# Antibody mutations against a bacterial thioredoxin-like fold protein

Target, a thioredoxin-like fold domain-containing protein: MQIKVIGTGCDKCDKLYGNTQEALTELGIEAQLEKVEDLLEIVKLGVMTSPSLMIDGKLVVSGQVVSKDKIKKLLRP

Starting Fv, each chain numbered sequentially: VH: EVQLVESGGGLVKPGGSLKLSCTASGFTLSNYETSWVRQTPEKRLEWVAFIDVYNNNKYYPDTVKGRFTISRDNAENTLYLQMSSLKSEDTAIYYCARNLQGDMDYWGLGTTLTVSS VL: DIQMTQSPSSLSASLGGRVTITCKASQDVDKLLAWYQHKPGKGPRLLIHYADKLQPGIPSRFSGSGSGRDYSFSISNLEPEDVATYYCLQTYDDYSFGAGTKLELK

Predicted complex (target, then binder):
Amino acid sequence: MQIKVIGTGCDKCDKLYGNTQEALTELGIEAQLEKVEDLLEIVKLGVMTSPSLMIDGKLVVSGQVVSKDKIKKLLRP
Amino acid sequence: EVQLVESGGGLVKPGGSLKLSCTASGFTLSNYETSWVRQTPEKRLEWVAFIDVYNNNKYYPDTVKGRFTISRDNAENTLYLQMSSLKSEDTAIYYCARNLQGDMDYWGLGTTLTVSS
Amino acid sequence: DIQMTQSPSSLSASLGGRVTITCKASQDVDKLLAWYQHKPGKGPRLLIHYADKLQPGIPSRFSGSGSGRDYSFSISNLEPEDVATYYCLQTYDDYSFGAGTKLELK
């Protein structure tokens, strides 16, 4: 499972990253969690909104922070 | 100049339907998350719909879920709110808003819906 | 649903004075809280985001603070154009507004 938190290093980007990390820890899921902050890489991903959350190549949160409980629901099959 | 102009409000009987429109100018609507928010007669603000840019994620509070549908027409640069099974509690001024990182930074002037028998 | 309890419901203050408005959330909203100004016949205006970050173009006499469940908003050096209703908004889980505070000048 590959997870990307996408954004240009804003406070809300850090919050989404932290919430995602907490959700993974609480579910006991091992995943490759990456914070993508480089503008060129963000443009290559085709993501124009910040912060955003991508799970296995699918953008599941666009342009906002969401709670760790909502992220837990997005991580469960 | 960034502008959002709501239209389509009016008087509807309970159980009726109405579609609100929000035309954007000065920016491309499809590049932003957008929301609908209403102000009740008691001057309370209530969020009623959200749509994202890429994945058609749409969010609603439980009070309107199943009755309201947000949508967007990119060719017309227009946001919509389709409302059905209207109740007297839906009487409000309806605003559309552009979202920036989750916050609503530009709003229209509103359009009024009255639901009354 | 996250409930936002905003206080006071109304207040009256003198030009050049200072007012403080509070919002208490029913659960931790993690600084995902904004403050809006609303005048009749206009759409709301975003003043502050992320609890304490001033929007571009907003005067520094507006300020916000808080964390967890408890948030405050202040206006110093009150001017006539500050007559409005003010709302807090949590954006942590969906969106919910405080009930609003009507500010009048004496």
């Amino acid at each position: 499972m590959q997870i990307k938190v996408i954004g240009t290093g804003c406070d809300k980007c850090d919050k989404l990253y932290g919430n995602t990390q907490e959700a993974l820890t609480e579910l006991g899921i091992e995943a490759q969690l990456e914070k993508v902050e480089d503008l060129l890489e963000i443009v290559k991903l085709g993501v124009m909104t910040s912060p955003s959350l991508m799970i296995d190549g699918k953008l599941v949160v666009s342009g906002q922070v969401v709670s760790k409980d909502k992220i837990k629901k997005l991580l469960r099959p | 100049e960034v502008q959002l102009v709501e239209s389509g409000g009016g008087l509807v009987k309970p159980g009726g339907s109405l579609k609100l429109s929000c035309t954007a100018s000065g920016f491309t609507l499809s590049n932003y998350e957008t929301s609908w928010v209403r102000q009740t007669p008691e001057k309370r603000l209530e969020w009623v719909a959200f749509i994202d840019v890429y994945n058609n994620n749409k969010y609603y509070p439980d009070t309107v879920k199943g009755r309201f549908t947000i949508s967007r027409d990119n060719a017309e640069n227009t946001l919509y709110l389709q409302m059905s099974s209207l109740k007297s509690e839906d009487t409000a001024i309806y605003y559309c808003a552009r979202n920036l990182q989750g916050d609503m930074d530009y709003w229209g002037l509103g359009t009024t819906l009255t639901v009354s028998s | 649903d996250i409930q936002m309890t905003q206080s006071p419901s109304s207040l009256s203050a003198s030009l050049g004075g200072r007012v403080t408005i509070t919002c208490k959330a029913s659960q931790d909203v993690d600084k995902l809280l904004a403050w809006y100004q609303h005048k009749p016949g206009k759409g709301p205006r975003l003043l502050i985001h992320y609890a304490d970050k001033l929007q571009p173009g907003i005067p520094s006499r507006f300020s916000g603070s808080g964390s967890g469940r408890d948030y405050s908003f202040s206006i110093s050096n009150l001017e006539p154009e500050d007559v409005a209703t003010y709302y807090c908004l949590q954006t942590y889980d969906d969106y919910s507004f405080g009930a609003g505070t009507k500010l009048e000048l004496k």

All structures and outcomes here are computed predictions, untested by experiment.

## Step 1: H:N56D

H:N56, in CDR-H2, makes no steady contact (H: and L: mark antibody chains; target residues are unprefixed). What does a negative charge do here?

Result: The mutation is predicted to impair binding. The model cannot place the antibody reliably, and contacts do not explain why.

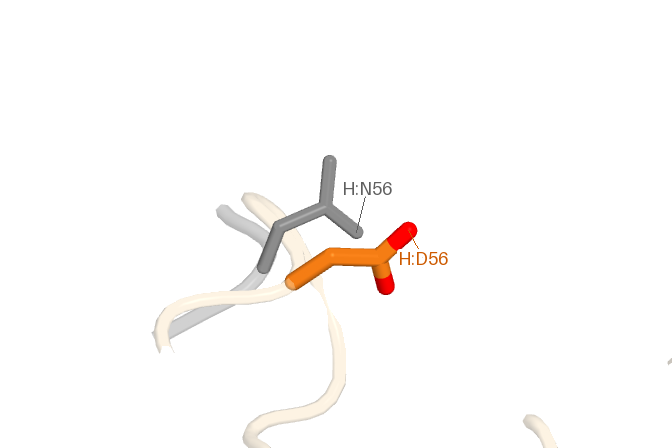
H:N56D, with no target residue nearby; close-ups show old side chains gray, new ones orange and target residues blue. These views use one predicted model apiece and draw its polar contacts as dashes; the text goes by what most predictions agree on, which may be fewer bonds.

## Step 2: H:D52S, L:L32S, L:D94N

H:D52 rests against S62, L:L32 against K12 and V65, and L:D94 pairs with K70. How do small, neutral replacements fare?

Result: This variant is predicted to bind worse, with an uncertain pose. Lost packing or lost charge could be responsible.

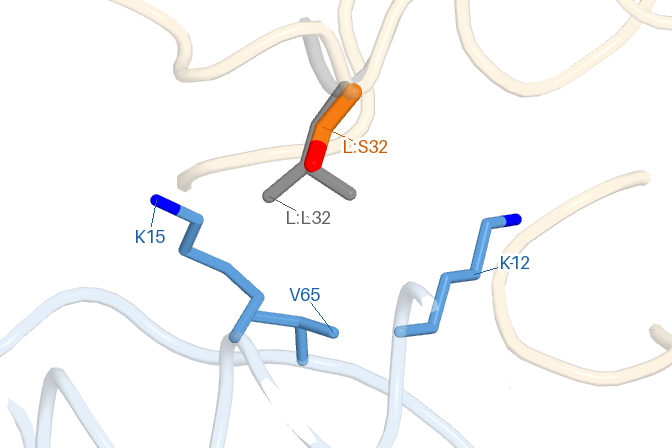
L:L32S with K12, K15 and V65, overlaid on the template's pose.

## Step 3: H:Y54H, L:L32W, L:Y92F

H:Y54 hydrogen-bonds to the M48 backbone and touches L59, L:L32 meets K12 and V65, and L:Y92 meets S67. What happens with different rings?

Result: The set is computed to be unfavorable. No dependable pose emerges, and the individual effects cannot be separated.

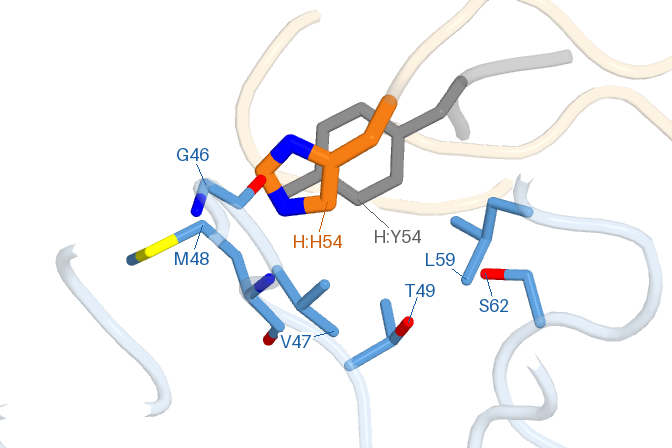
H:Y54H with G46, V47, M48, T49, L59 and S62.

## Step 4: L:Y92R

L:Y92, in CDR-L3, lies against S67. How does arginine alone compare?

Result: It is predicted to be deleterious, leaving the pose unsettled. Positive charge may be awkward near the target's lysines.

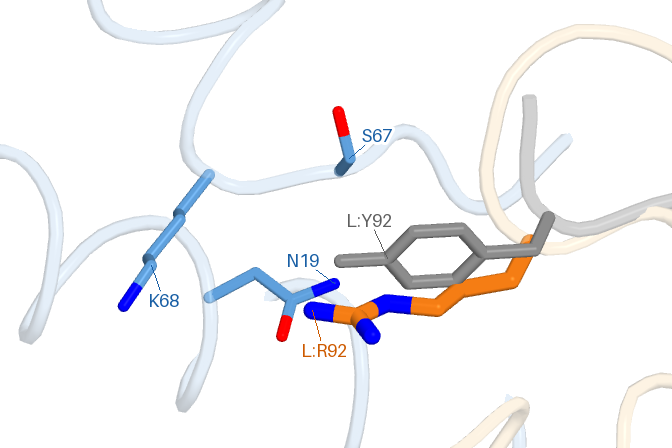
L:Y92R with N19, S67 and K68.

## Step 5: H:D52E, L:Y50F, L:Y92R

H:D52 touches S62, L:Y50 covers D11 and K12, and L:Y92 contacts S67. What if the arginine comes with a longer acid and a ring without its hydroxyl?

Result: The trio is predicted to bind far more tightly and becomes the template. H:E52 contacts V61 and S62 and hydrogen-bonds to Q64 and the S62 backbone. L:F50 adds K15, while L:R92 only grazes V65 to S67. Elsewhere, L:Y95 bonds to Q64, H:Y54 gains V47 and T49, and H:V53 leaves T49. Glutamate's reach plausibly helps, though neither it nor L:F50 is tested alone. Any penalty from arginine is outweighed or depends on context.

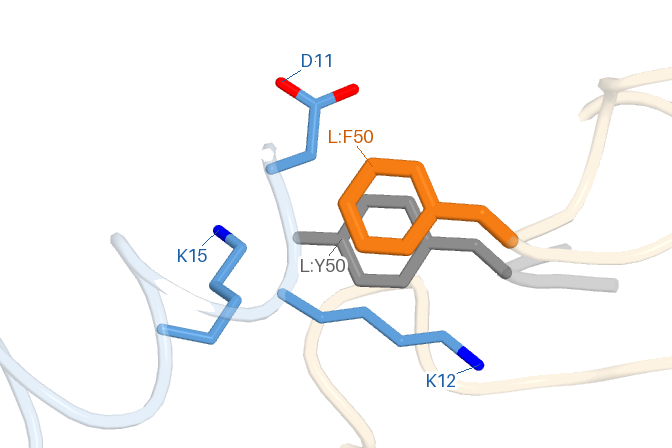
L:Y50F with D11, K12 and K15.

## Step 6: H:F50Y

H:F50, in CDR-H2, leans on Q64. What does an added hydroxyl do?

Result: It is predicted to impair binding greatly. Tyrosine keeps Q64 and bonds to the S62 backbone, but H:Q101 loses P51. The hydroxyl may shift the fit at a cost its bond cannot repay.

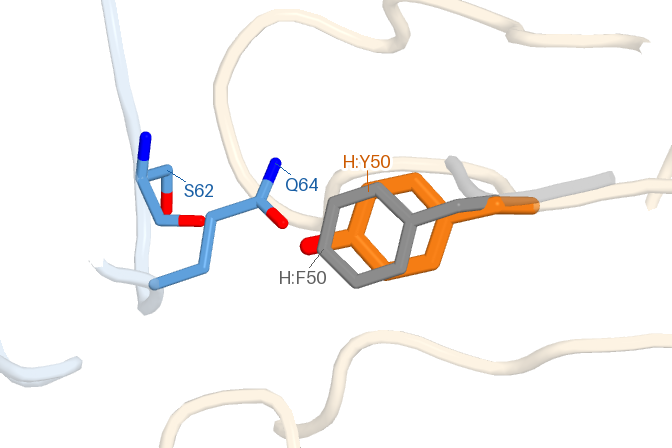
H:F50Y with S62 and Q64.

## Step 7: H:G102S, L:K31G, L:R92D

H:G102 bonds backbone to backbone with G63, L:K31 has no stable partner, and L:R92 skims V65 to S67. How does changing all three play out?

Result: The combination is computed to be strongly unfavorable. H:S102 keeps G63, touches Q64 and bonds to the V65 backbone. L:G31 stays free, and L:D92 makes only glancing contacts. L:F50 loses K15 and L:Y95 its Q64 bond, so serine may be crowding its neighbors, though it is not isolated.

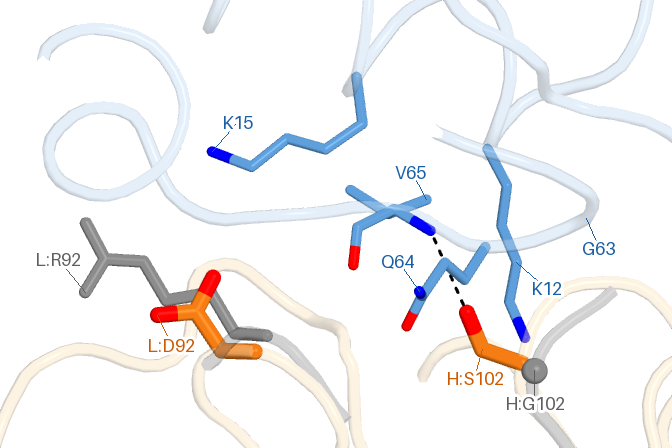
H:G102S and L:R92D with K12, K15, G63, Q64 and V65.

## Step 8: L:D30L, L:F50Y, L:D93S

L:D30 forms a salt bridge with K15, L:F50 covers D11, K12 and K15, and L:D93 hydrogen-bonds to S67. What follows from removing both acids and restoring tyrosine?

Result: The variant is predicted to bind much worse, with no reliable placement. Losing negative charge opposite a lysine-rich surface is one plausible cause.

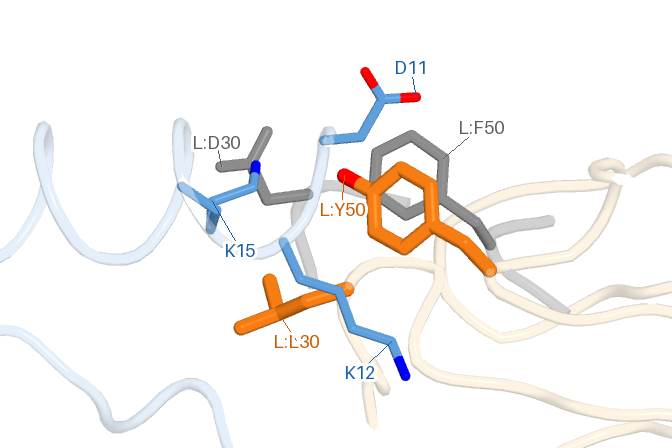
L:F50Y and L:D30L with D11, K12 and K15.

## Step 9: L:F50Q

L:F50, in CDR-L2, lies across the helical residues D11, K12 and K15. How does a flexible amide compare?

Result: Glutamine is predicted to be highly deleterious, and the pose becomes uncertain. A flat ring probably supports the lysines' hydrocarbon stems better.

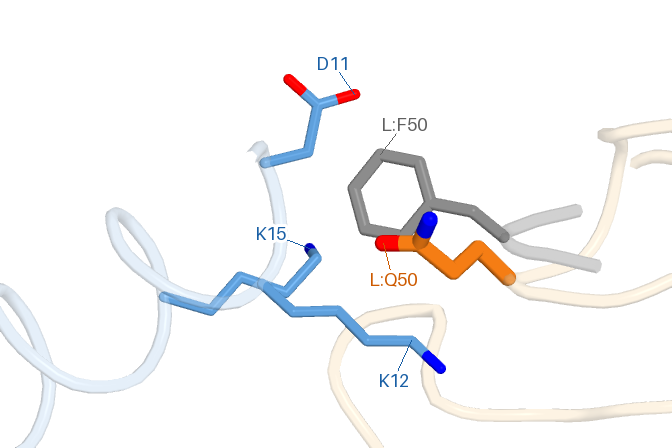
L:F50Q with D11, K12 and K15.

## Step 10: H:E52S, L:D30N, L:F50A

H:E52 bonds to S62 and Q64, while L:D30 and L:F50 both engage K15. What do two neutral residues and an alanine bring?

Result: This design is predicted to bind far more weakly and has no trustworthy pose. Ring loss might suffice, given step 9, but both acids disappear too.

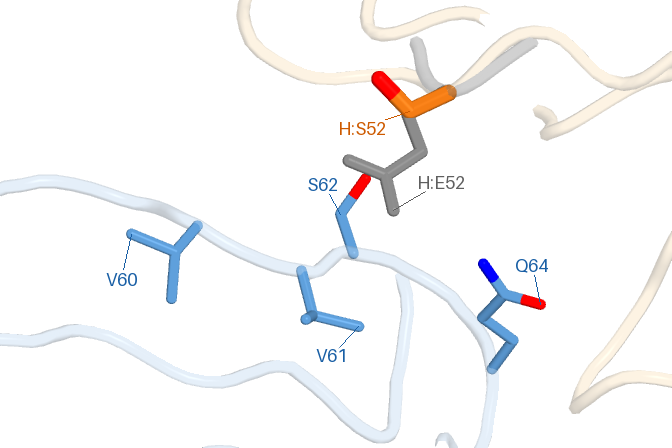
H:E52S with V60, V61, S62 and Q64, overlaid on the template's pose.

## Step 11: H:E52Q, H:L100D, L:R92K

H:E52 engages V61, S62 and Q64, H:L100 has no lasting contact, and L:R92 brushes V65 to S67. How does this rearrangement of charges fare?

Result: It is computed to be unfavorable. H:Q52 retains only S62, H:D100 finds no partner, and L:K92 meets S67. L:D93 gains bonds involving Q64 and S67, but H:E33–T49, H:N57–V60 and H:F50–Q64 interactions are lost. A looser heavy-chain grip may outweigh the light-chain gains.

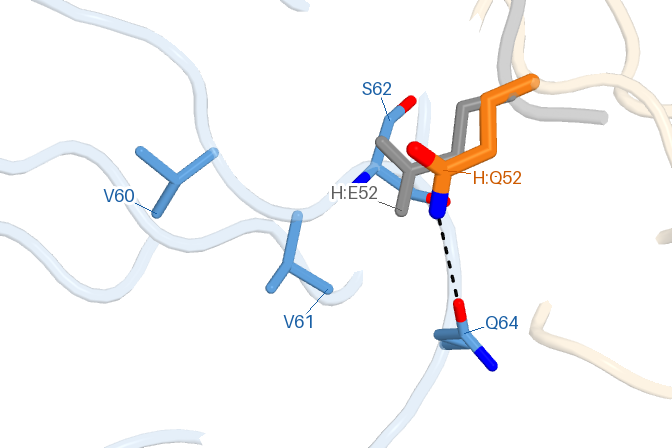
H:E52Q with V60, V61, S62 and Q64.

## Step 12: H:N55D, H:Q101K, H:G102S

H:N55 and H:G102 bond to the backbones of L59 and G63, respectively. H:Q101 bonds to K12 and S50 and touches P51. What happens when all three change?

Result: The set is predicted to impair binding severely, leaving the placement doubtful. Aspartate lacks asparagine's hydrogen-bond donor and lysine could repel K12, but neither explanation is isolated.

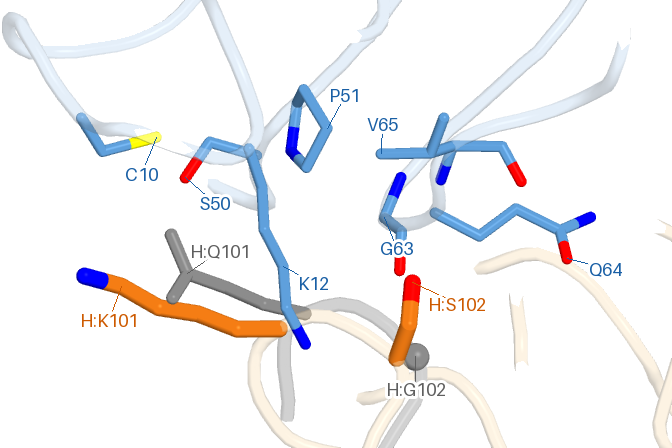
H:Q101K and H:G102S with C10, K12, S50, P51, G63, Q64 and V65, overlaid on the template's pose.

## Step 13: H:N55S

H:N55 hydrogen-bonds to the backbone of L59, in a target strand. How does a shorter polar residue do?

Result: Serine is predicted to bind worse. It only skims L59, and H:E52 loses its packing against S62. The bond apparently needs the amide's reach.

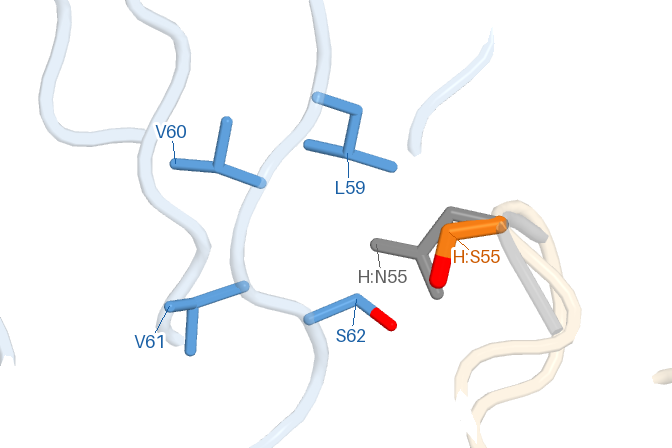
H:N55S with L59, V60, V61 and S62.

## Step 14: H:E52D, H:Q101E, L:D94P

H:E52 engages V61, S62 and Q64, H:Q101 meets K12, S50 and P51, and L:D94 pairs with K70. What do a shorter acid, a new acid and a proline yield?

Result: Together they are predicted to be strongly deleterious, and no clear pose emerges. Shorter reach, a lost donor or a lost salt bridge could each contribute.

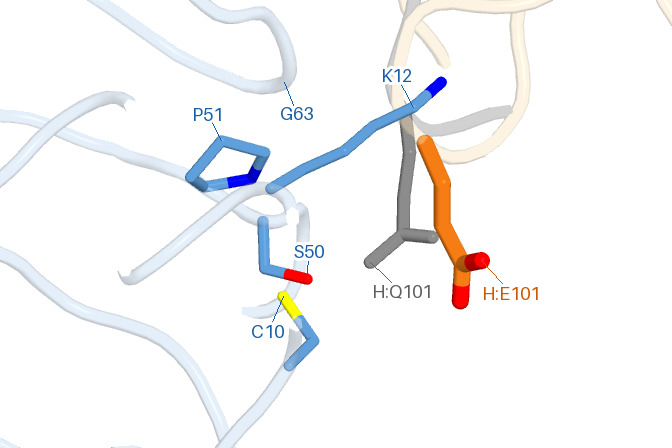
H:Q101E with C10, K12, S50, P51 and G63, overlaid on the template's pose.

## Step 15: H:L29I, H:N56D, H:L100K

These positions, one in each heavy-chain CDR, lack steady target contacts. What comes of mutating them together?

Result: The trio is predicted to improve binding and is carried forward. All three remain out of contact, while H:Y54 trades its M48 backbone bond for packing against M48. The effect may be indirect, and H:N56D, computed to be unfavorable alone in step 1, cannot be credited individually.

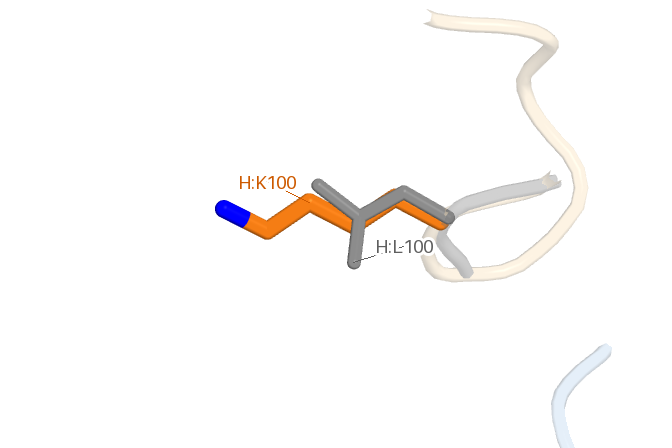
H:L100K, with no target residue nearby.

## Step 16: H:D105E

H:D105, at the base of CDR-H3, has no steady target partner. Does a longer acid matter here?

Result: The mutation is predicted to be beneficial and joins the template. H:E105 also stays out of contact, so the interface offers no explanation.

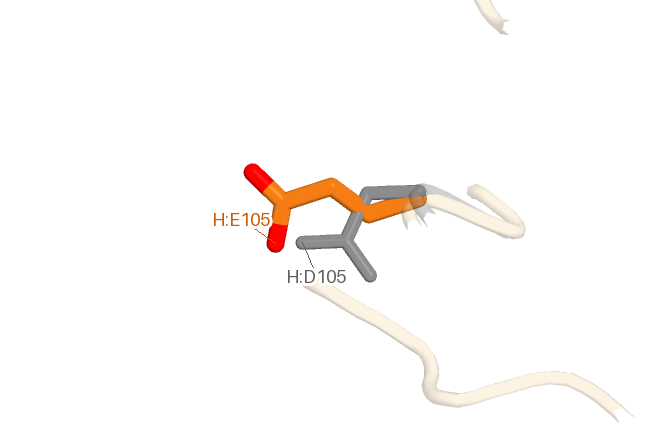
H:D105E, with no target residue nearby.

## Step 17: L:Y95F

L:Y95, in CDR-L3, hydrogen-bonds to Q64. What happens without its hydroxyl?

Result: The variant is predicted to bind more weakly. Phenylalanine just brushes Q64. L:R92 and L:D93 gain S67 contacts, but L:D93 and L:D94 lose their K70 salt bridges, and H:E33 leaves G63. The hydroxyl probably helps position the loop.

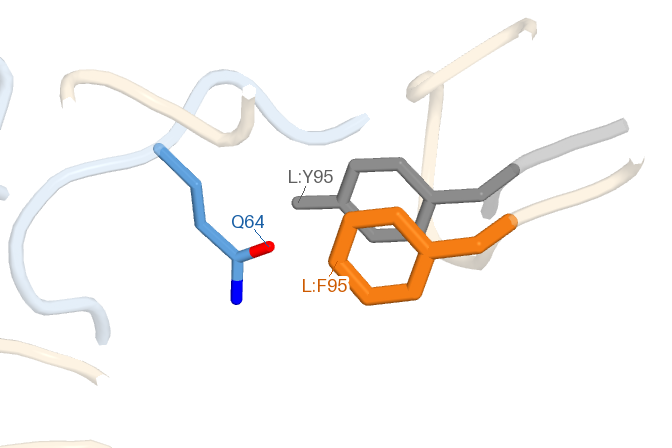
L:Y95F with Q64.

## What this target wants

The best design, from step 16, carries H:L29I, H:D52E, H:N56D, H:L100K, H:D105E, L:Y50F and L:Y92R. It is predicted to bind far better than the start, with a confidently modelled interface.

Final design: VH: EVQLVESGGGLVKPGGSLKLSCTASGFTISNYETSWVRQTPEKRLEWVAFIEVYNDNKYYPDTVKGRFTISRDNAENTLYLQMSSLKSEDTAIYYCARNKQGDMEYWGLGTTLTVSS VL: DIQMTQSPSSLSASLGGRVTITCKASQDVDKLLAWYQHKPGKGPRLLIHFADKLQPGIPSRFSGSGSGRDYSFSISNLEPEDVATYYCLQTRDDYSFGAGTKLELK

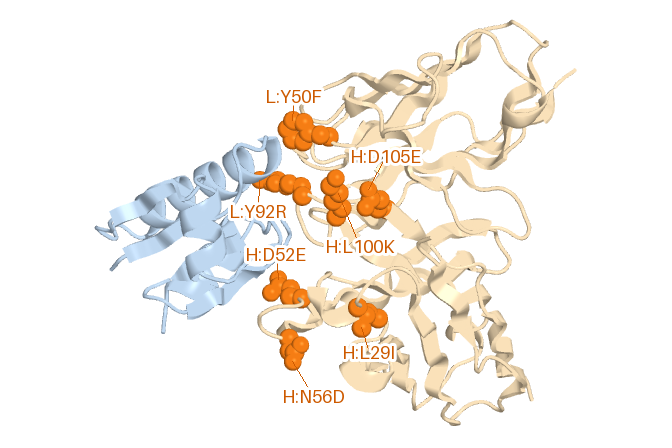
The final complex, with the target pale blue, the antibody pale orange and mutated side chains as orange spheres.

Along L59 to Q64, the predictions favor polar side chains with enough reach: H:E52 for S62 and Q64, H:N55 for the L59 backbone, and L:Y95 for Q64. H:E33, H:N57, H:Q101 and H:G102 complete the modelled hydrogen-bond network, although none is tested alone.

They also favor rings for packing, with L:F50 over D11, K12 and K15, H:F50 against Q64, and H:Y54 across V47 to T49. Charges are complementary in the final model: H:D103 faces K12, L:D30 faces K15, L:D93 and L:D94 face K70, and L:K53 faces D11.

The predictions argue against adding a hydroxyl to H:F50, removing one from L:Y95, shortening H:N55 or giving up the L:F50 ring. Grouped mutations suggest, less firmly, keeping H:G102 small and preserving the lysine-facing acids.